Biochemist: What surface does this minibinder cover on its target, sporulation initiation phosphotransferase B from Bacillaceae?

The target sequence is: MEEKEIIELLRHKRHDWMNQIQLLQGYATLGKQDRLLAQMEEIKEEAEEERKLLNSDALKFPLWLLSFNWVHKTYRLRYFIRGEVDLSRHDPTLLAYGKRMIEIMDGHIGNEELYEGTCTIYVGGQDTLGLSWEWEGLFHEPERLKETLNEEGFIATIFDSKELSIEMTIE

The 80-residue starting binder is: GFPEEVKQKILSLVEKGQAKKIKDYAIEWMKKNPKKVDMGVYQDVHNAYEAYKKLYPDDKEAIDYFRKLMKAVQAVREAN

The predicted pose of the binder on its target:
Amino acid sequence: MEEKEIIELLRHKRHDWMNQIQLLQGYATLGKQDRLLAQMEEIKEEAEEERKLLNSDALKFPLWLLSFNWVHKTYRLRYFIRGEVDLSRHDPTLLAYGKRMIEIMDGHIGNEELYEGTCTIYVGGQDTLGLSWEWEGLFHEPERLKETLNEEGFIATIFDSKELSIEMTIE
Amino acid sequence: GFPEEVKQKILSLVEKGQAKKIKDYAIEWMKKNPKKVDMGVYQDVHNAYEAYKKLYPDDKEAIDYFRKLMKAVQAVREAN
Repeated sequence: MEEKEIIELLRHKRHDWMNQIQLLQGYATLGKQDRLLAQMEEIKEEAEEERKLLNSDALKFPLWLLSFNWVHKTYRLRYFIRGEVDLSRHDPTLLAYGKRMIEIMDGHIGNEELYEGTCTIYVGGQDTLGLSWEWEGLFHEPERLKETLNEEGFIATIFDSKELSIEMTIE
Repeated sequence: GFPEEVKQKILSLVEKGQAKKIKDYAIEWMKKNPKKVDMGVYQDVHNAYEAYKKLYPDDKEAIDYFRKLMKAVQAVREAN
């Protein structure tokens, strides 16, 4: 990894941290204790998921997830790790599947909408991982989107044009 | 996947247009058999929803029942 890329990553982390502190300070100044405590709990949950990702023995997929929201302007992604997952064995495949999913979705989004997603990584079975995506936003040509994702071997389901669920098995 | 008898019950309910009963029946089975909820179960539910939509394209209420069911399958799998 180039030193310039490391500095840019640290700059992004600093900006995110300062934004969170400013939000907490705003709630405190306005006397909104319930919102302050709720925001603190959200920050703690995000930090715990980040800790799990940073403590994996994998590099490519974790870096892609950690940097996702800094690179992708039309998507906002949260991620969750459930159970004792071993990312290192599957790192290149996880990355390839994530990037392919985004490449397909890019042909079906509008520039004026924010697409909110969650990614959950979990134990899928003997030596496999499950990778579950939930996306919210208005997709263009949703049936074609679903068909293209299914042809890649993902299980894609569309609910009401605005909700896309994608389930992947990583072997 | 679902045991064959469960799958056949679900398919019968699909033909009858009874999405709420599909959700309730499948969730009850998963509560009794959480360790058996694998990717095949998720695929079976997905296939049932696709078949349901072909038979009842105007049943918008079914969307919510199948959404809830597929999320339940995923939650059970993530808990394993």

Structural biologist: The binder's third and fourth helices lie across several target strands and reach a nearby helix, covering a mix of hydrophobic, polar and charged side chains. All structures and binding effects here are computed from models rather than measured.

Biochemist: In the first trial, is changing the binder's methionine 70 to threonine likely to strengthen binding?

Structural biologist: No, it is predicted to be about neutral, so methionine stays. Met70, in helix 4, rests against the target's Thr157 and Phe159. The shorter threonine reaches only Phe159, which suggests that the contact with Thr157 is dispensable here.

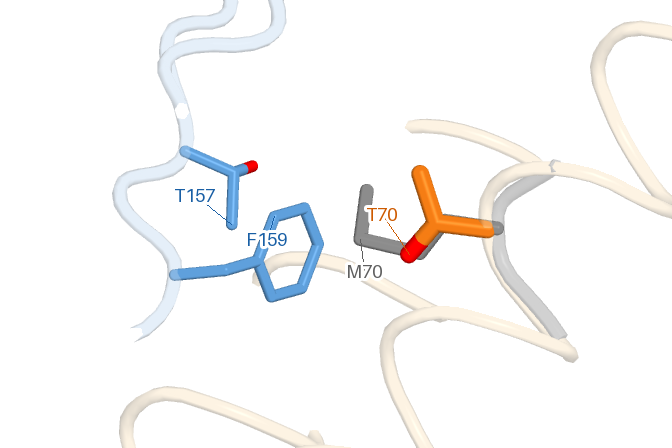
Methionine 70 to threonine, with the old side chain gray, the new one orange, and target Thr157 and Phe159 blue. These views use one predicted model apiece and draw its polar contacts as dashes; the description keeps to bonds found in a majority of the models.

Biochemist: Is a variant with glutamine 43 to phenylalanine and glutamate 50 to aspartate worse at binding than the best design so far?

Structural biologist: Yes, it is predicted to be far worse. In helix 3, Gln43 touches target Ile155 and Glu50 forms a salt bridge with target Lys146. The variant has no reliable bound arrangement, and the effects of added bulk and a shorter acid cannot be separated.

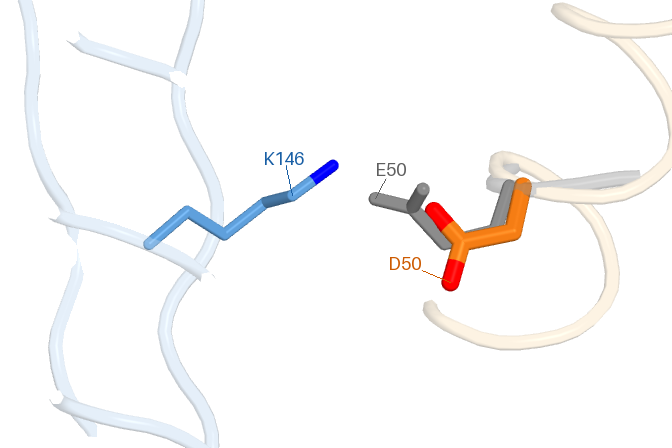
Glutamate 50 to aspartate, overlaid on the earlier pose beside target Lys146.

Biochemist: How would binding shift with tyrosine 49 to arginine?

Structural biologist: It is expected to weaken sharply. This helix 3 ring lies against target Thr157 and Phe159. A flexible, charged chain probably suits that patch poorly, though the variant's placement is too uncertain to tell.

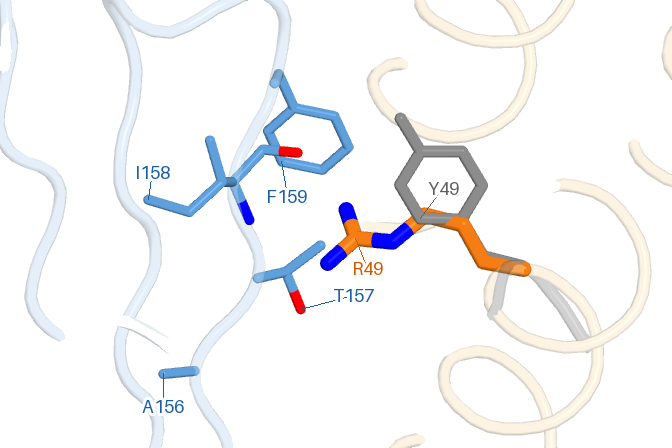
Tyrosine 49 to arginine, overlaid on the earlier pose near target Thr157 and Phe159.

Biochemist: Which way does tyrosine 42 to tryptophan move affinity?

Structural biologist: Steeply downward, in the prediction. Tyr42, in helix 3, fits against target Ile155 and Glu167. The larger ring may not fit there, but no dependable complex emerges to confirm that.

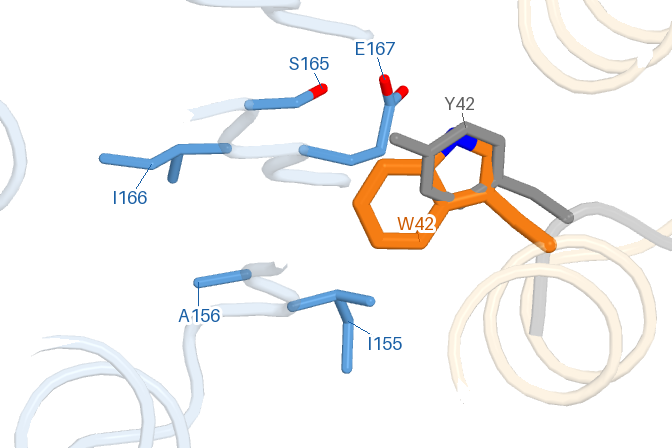
Tyrosine 42 to tryptophan, near target Ile155 and Glu167.

Biochemist: Does the arginine 77 to methionine variant bind less well than the best design so far?

Structural biologist: Yes, much less well as modelled. Arg77, in helix 4, lies against target Tyr122 and hydrogen-bonds to it. The variant cannot be placed reliably, perhaps because methionine lacks arginine's polar, charged tip.

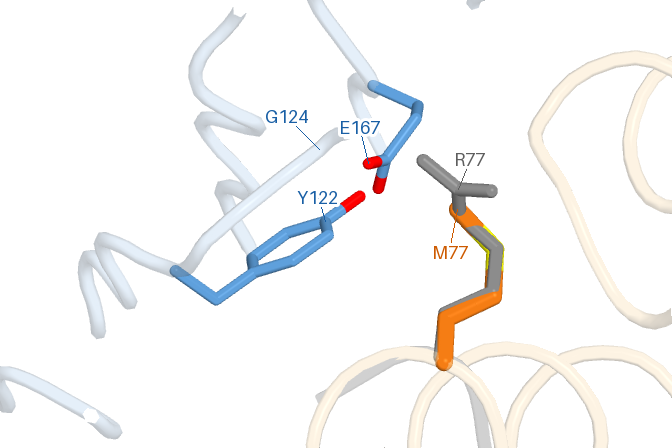
Arginine 77 to methionine, overlaid on the earlier pose near target Tyr122 and Glu167.

Biochemist: Are histidine 46 to leucine and arginine 67 to glycine together likely to strengthen binding?

Structural biologist: No, predicted binding is far weaker, with no clear position on the target. His46, in helix 3, touches target Ile155 and hydrogen-bonds to Thr157. Binder Arg67, in helix 4, rests on target Phe159 and pairs with Glu163. The replacements cannot make those polar interactions, and glycine can destabilize a helix, so either could be responsible.

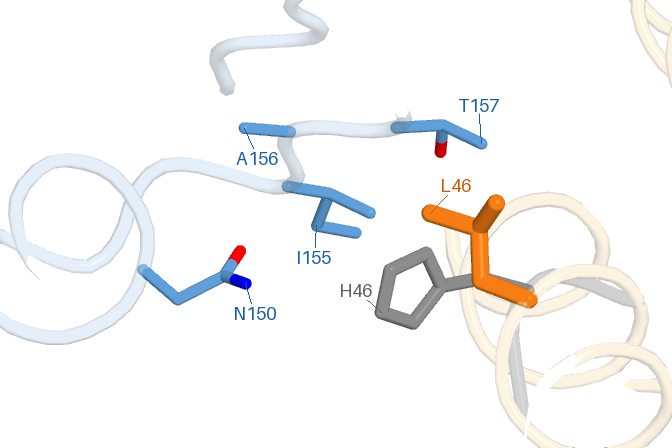
Histidine 46 to leucine, overlaid on the earlier pose near target Ile155 and Thr157.

Biochemist: Is the tyrosine 42 to phenylalanine variant worse at binding?

Structural biologist: Yes, it is predicted to be worse. The ring still meets target Ile155 and Glu167. Elsewhere, binder Ile63 gains contact with target Asp160, but binder Met70 leaves target Phe159 and binder Lys71 loses its salt bridge to target Glu163. The hydroxyl may help seat the binder, although the local contacts do not show how.

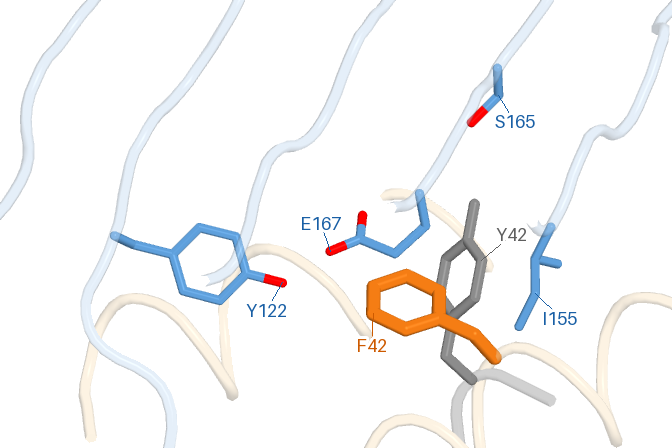
Tyrosine 42 to phenylalanine, near target Ile155 and Glu167.

Biochemist: What would happen to binding with arginine 77 to tyrosine?

Structural biologist: It is predicted to become far weaker, and the binder's position is unresolved. Neither tyrosine nor methionine can stand in for arginine beside target Tyr122, suggesting that its charge or hydrogen-bonding geometry matters.

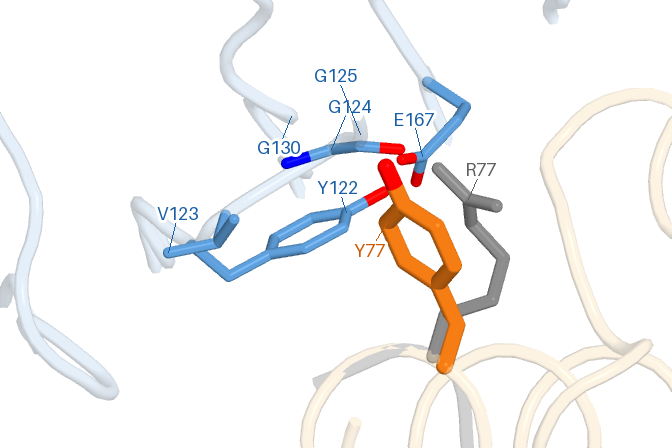
Arginine 77 to tyrosine, overlaid on the earlier pose near target Tyr122 and Gly124.

Biochemist: In which direction does glutamate 50 to tryptophan shift affinity?

Structural biologist: Downward, by a large predicted margin. A bulky, neutral ring cannot keep the salt bridge to target Lys146. That is a plausible cause, though there is no trustworthy complex to inspect.

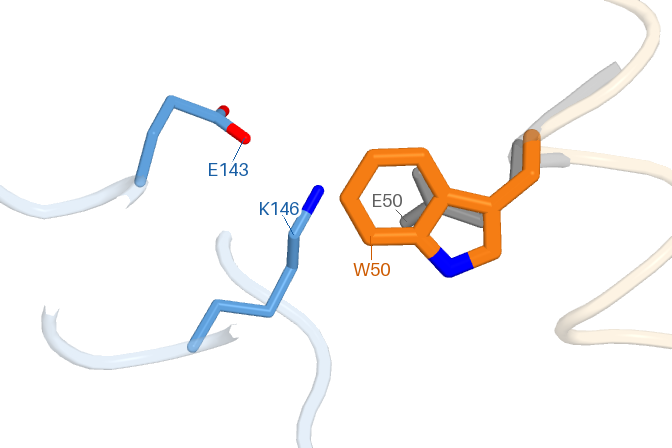
Glutamate 50 to tryptophan, overlaid on the earlier pose near target Glu143 and Lys146.

Biochemist: With tyrosine 49 to histidine and glutamate 78 to aspartate, does the design bind less well?

Structural biologist: Yes, far less well in the prediction. Histidine offers less surface to target Thr157 and Phe159, while aspartate shortens a helix 4 side chain that touches target Thr120 and Tyr122. The variant's placement is uncertain, and neither substitution can be singled out.

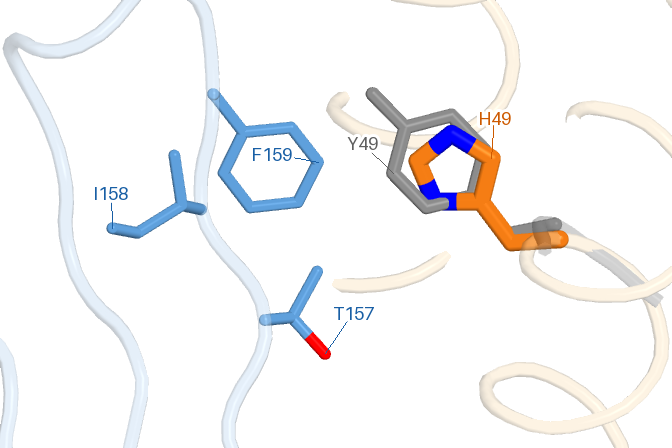
Tyrosine 49 to histidine, near target Thr157, Ile158 and Phe159.

Biochemist: Is arginine 67 to lysine likely to strengthen binding?

Structural biologist: No, it is expected to weaken it. Lysine keeps the contact with target Phe159 and the salt bridge to target Glu163, but no longer lies snugly against that glutamate. Binder Lys71 also loses its salt bridges to target Glu134 and Glu163, while binder Glu78 gains one to target Arg82. Positive charge alone seems insufficient, and arginine's broad tip may help organize the neighboring charges.

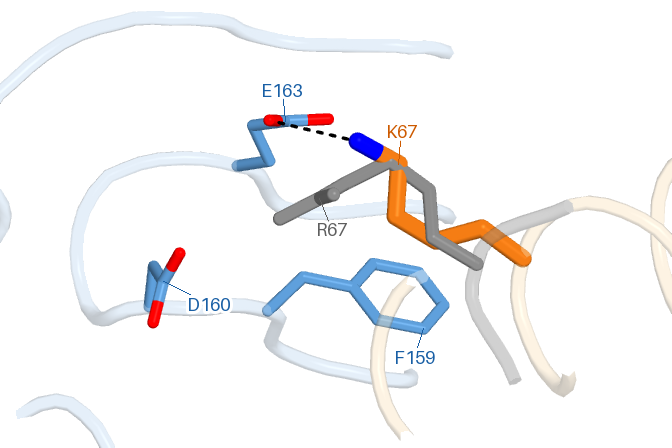
Arginine 67 to lysine, near target Phe159, Asp160 and Glu163.

Biochemist: Is the lysine 71 to arginine variant worse at binding than the best design so far?

Structural biologist: No, it is predicted to be roughly equivalent, and lysine stays. Lys71, in helix 4, forms salt bridges with target Glu134 and Glu163, whereas arginine pairs only with Glu134. The link from this position to Glu163 therefore appears to matter little.

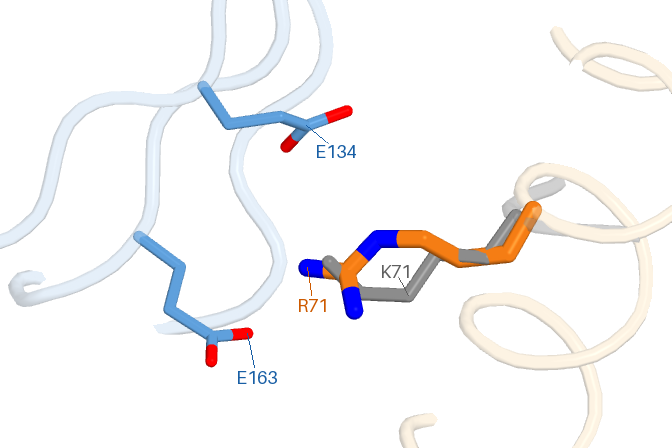
Lysine 71 to arginine, near target Glu134 and Glu163.

Biochemist: How would binding shift if the binder took on tyrosine 49 to glutamine?

Structural biologist: Computed binding is much weaker, without a settled arrangement. Taken with the arginine trial at this position, this suggests that target Thr157 and Phe159 favor a broad aromatic ring over a flexible polar chain.

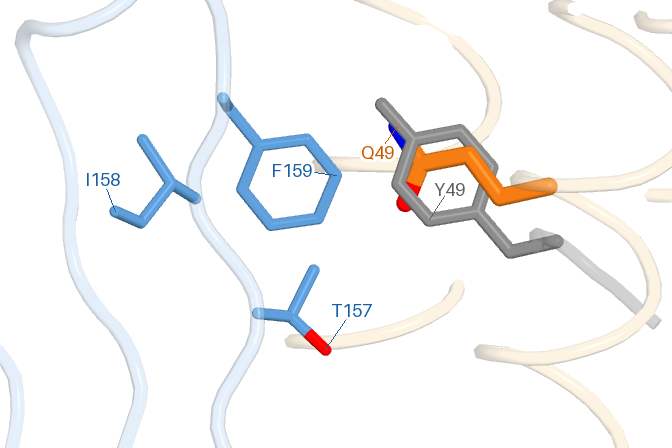
Tyrosine 49 to glutamine, near target Thr157, Ile158 and Phe159.

Biochemist: Which way do glutamine 43 to methionine and arginine 67 to leucine move affinity?

Structural biologist: Downward, and the predicted drop is large. Hydrophobic replacements might seem suited to target Ile155 and Phe159, which the original residues touch, but leucine cannot form the salt bridge to target Glu163. The variant has no convincing placement, and either substitution could contribute.

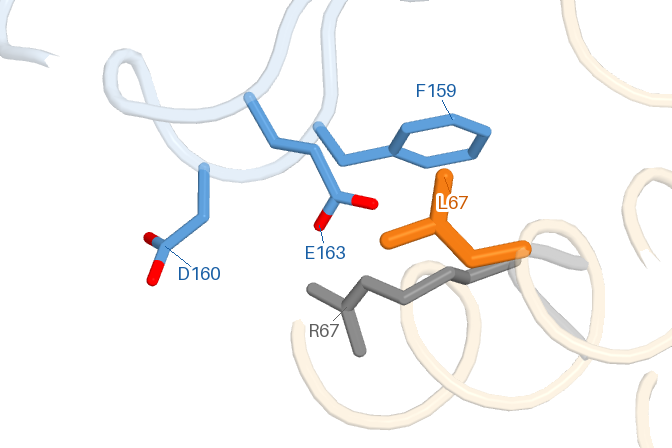
Arginine 67 to leucine, overlaid on the earlier pose near target Phe159, Asp160 and Glu163.

Biochemist: Does the histidine 46 to isoleucine variant bind less well?

Structural biologist: Yes, less well as modelled. Isoleucine rests against target Thr157 but gives up histidine's hydrogen bond to it and its contact with target Ile155. Binder Gln43, Tyr49 and Glu50 also lose close contact with target Ile155, Thr157 and Lys146, respectively. A new salt bridge from binder Lys53 to target Glu143 apparently does not compensate. Histidine may help hold helix 3 against the target.

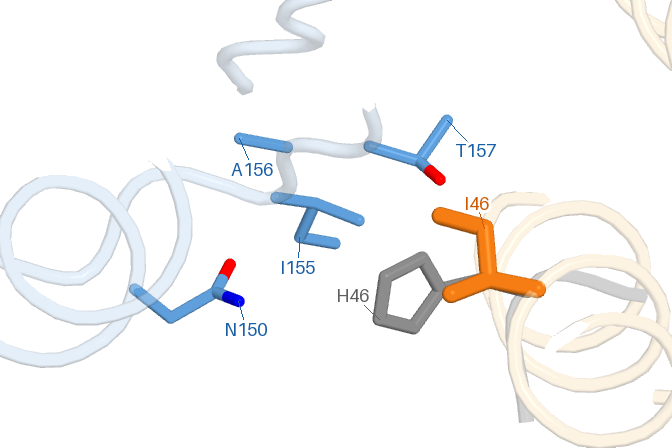
Histidine 46 to isoleucine, near target Ile155 and Thr157.

Biochemist: Are isoleucine 63 to valine and asparagine 80 to glutamine likely to strengthen binding?

Structural biologist: Yes, binding is predicted to improve, and both are carried forward in the best design so far. In helix 4, valine touches target Phe159 as isoleucine does. Position 80, in the binder's terminal loop, makes no lasting target contact with either side chain. Binder Arg67 gains a salt bridge to target Asp160, which may help, but the gain cannot be assigned to one substitution.

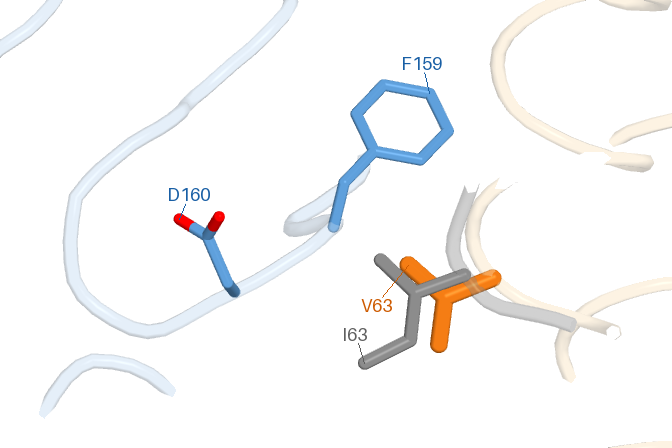
Isoleucine 63 to valine, near target Phe159 and Asp160.

Biochemist: Does adding glutamine 74 to arginine make that design worse at binding?

Structural biologist: No, it is predicted to be better, so arginine is kept. Before the substitution, Gln74, in helix 4, hydrogen-bonds to target Ser132 and Glu134. Arginine lies against Glu134, forms salt bridges with it and target Glu167, and hydrogen-bonds to the backbone of target Trp133 and Ile166. Its long reach and positive tip probably suit this acidic patch. Elsewhere, binder Met39 and His46 gain packing against target Met168 and Thr157, respectively, while binder Lys71 loses its bridge to Glu134.

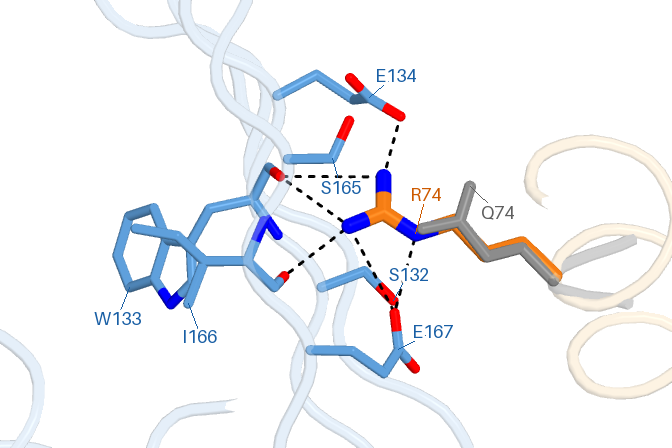
Glutamine 74 to arginine, near target Trp133, Glu134, Ile166 and Glu167.

Biochemist: How would binding shift with glutamate 78 to tyrosine?

Structural biologist: It is expected to strengthen, and tyrosine is kept. Glutamate touches target Thr120 and Tyr122. The ring retains both contacts, extends to target Arg82 and Ser132, and adds a hydrogen bond to that serine. This broader fit probably outweighs the loss of binder Met39's contact with target Met168 and binder Lys71's bridge to target Glu163.

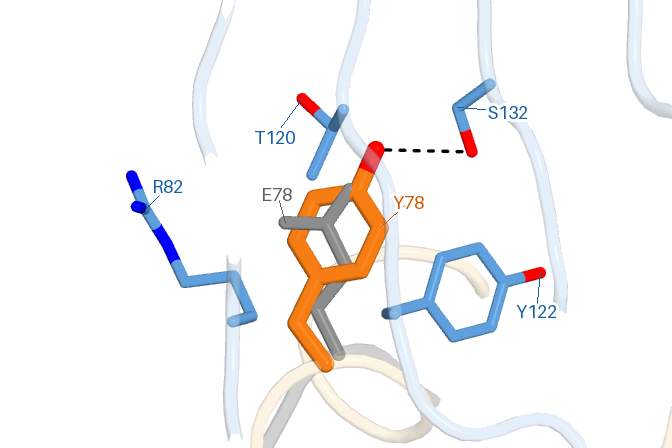
Glutamate 78 to tyrosine, near target Arg82, Thr120, Tyr122 and Ser132.

Biochemist: Which design is best overall?

Structural biologist: The one combining isoleucine 63 to valine, glutamine 74 to arginine, glutamate 78 to tyrosine and asparagine 80 to glutamine. It is predicted to bind far better than the starting binder, and its interface is modelled with confidence.

Its sequence is: GFPEEVKQKILSLVEKGQAKKIKDYAIEWMKKNPKKVDMGVYQDVHNAYEAYKKLYPDDKEAVDYFRKLMKAVRAVRYAQ

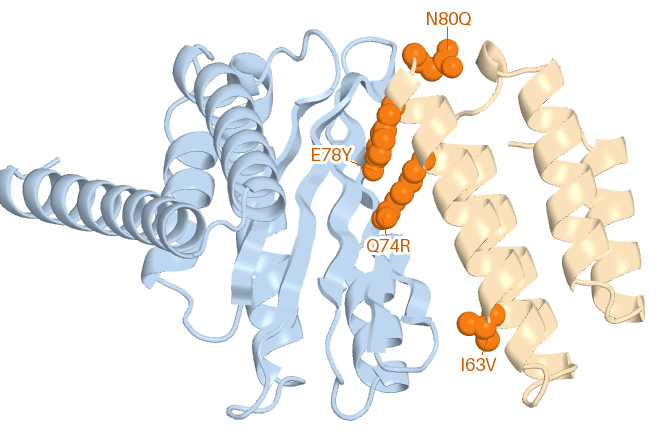
The whole final complex, with the target pale blue, the binder pale orange, and the side chains that differ from the start as orange spheres.

Biochemist: What does this target want from a binder?

Structural biologist: Along binder helix 3, the predictions favor tyrosine at 42 against target Ile155 and Glu167, histidine at 46 to hydrogen-bond with target Thr157, tyrosine at 49 over target Thr157 and Phe159, and glutamate at 50 opposite target Lys146.

Along helix 4, they favor arginine at 67 for target Phe159 and Glu163, at 74 for target Glu134, Glu167 and the nearby backbone, and at 77 for target Tyr122. Tyrosine at 78 supplies a broad ring and a hydrogen bond to target Ser132. Position 70 tolerates threonine and 71 tolerates arginine, while valine at 63 and glutamine at 80 are supported only as a pair.

The predictions argue against removing the charges at 50, 67 or 77, or trading the ring at 49 for a flexible polar chain or the one at 46 for an aliphatic group. Even similar residues are disfavored in places, such as phenylalanine or tryptophan at 42 and lysine at 67, which suggests that this surface needs the shape of a side chain matched as well as its chemistry.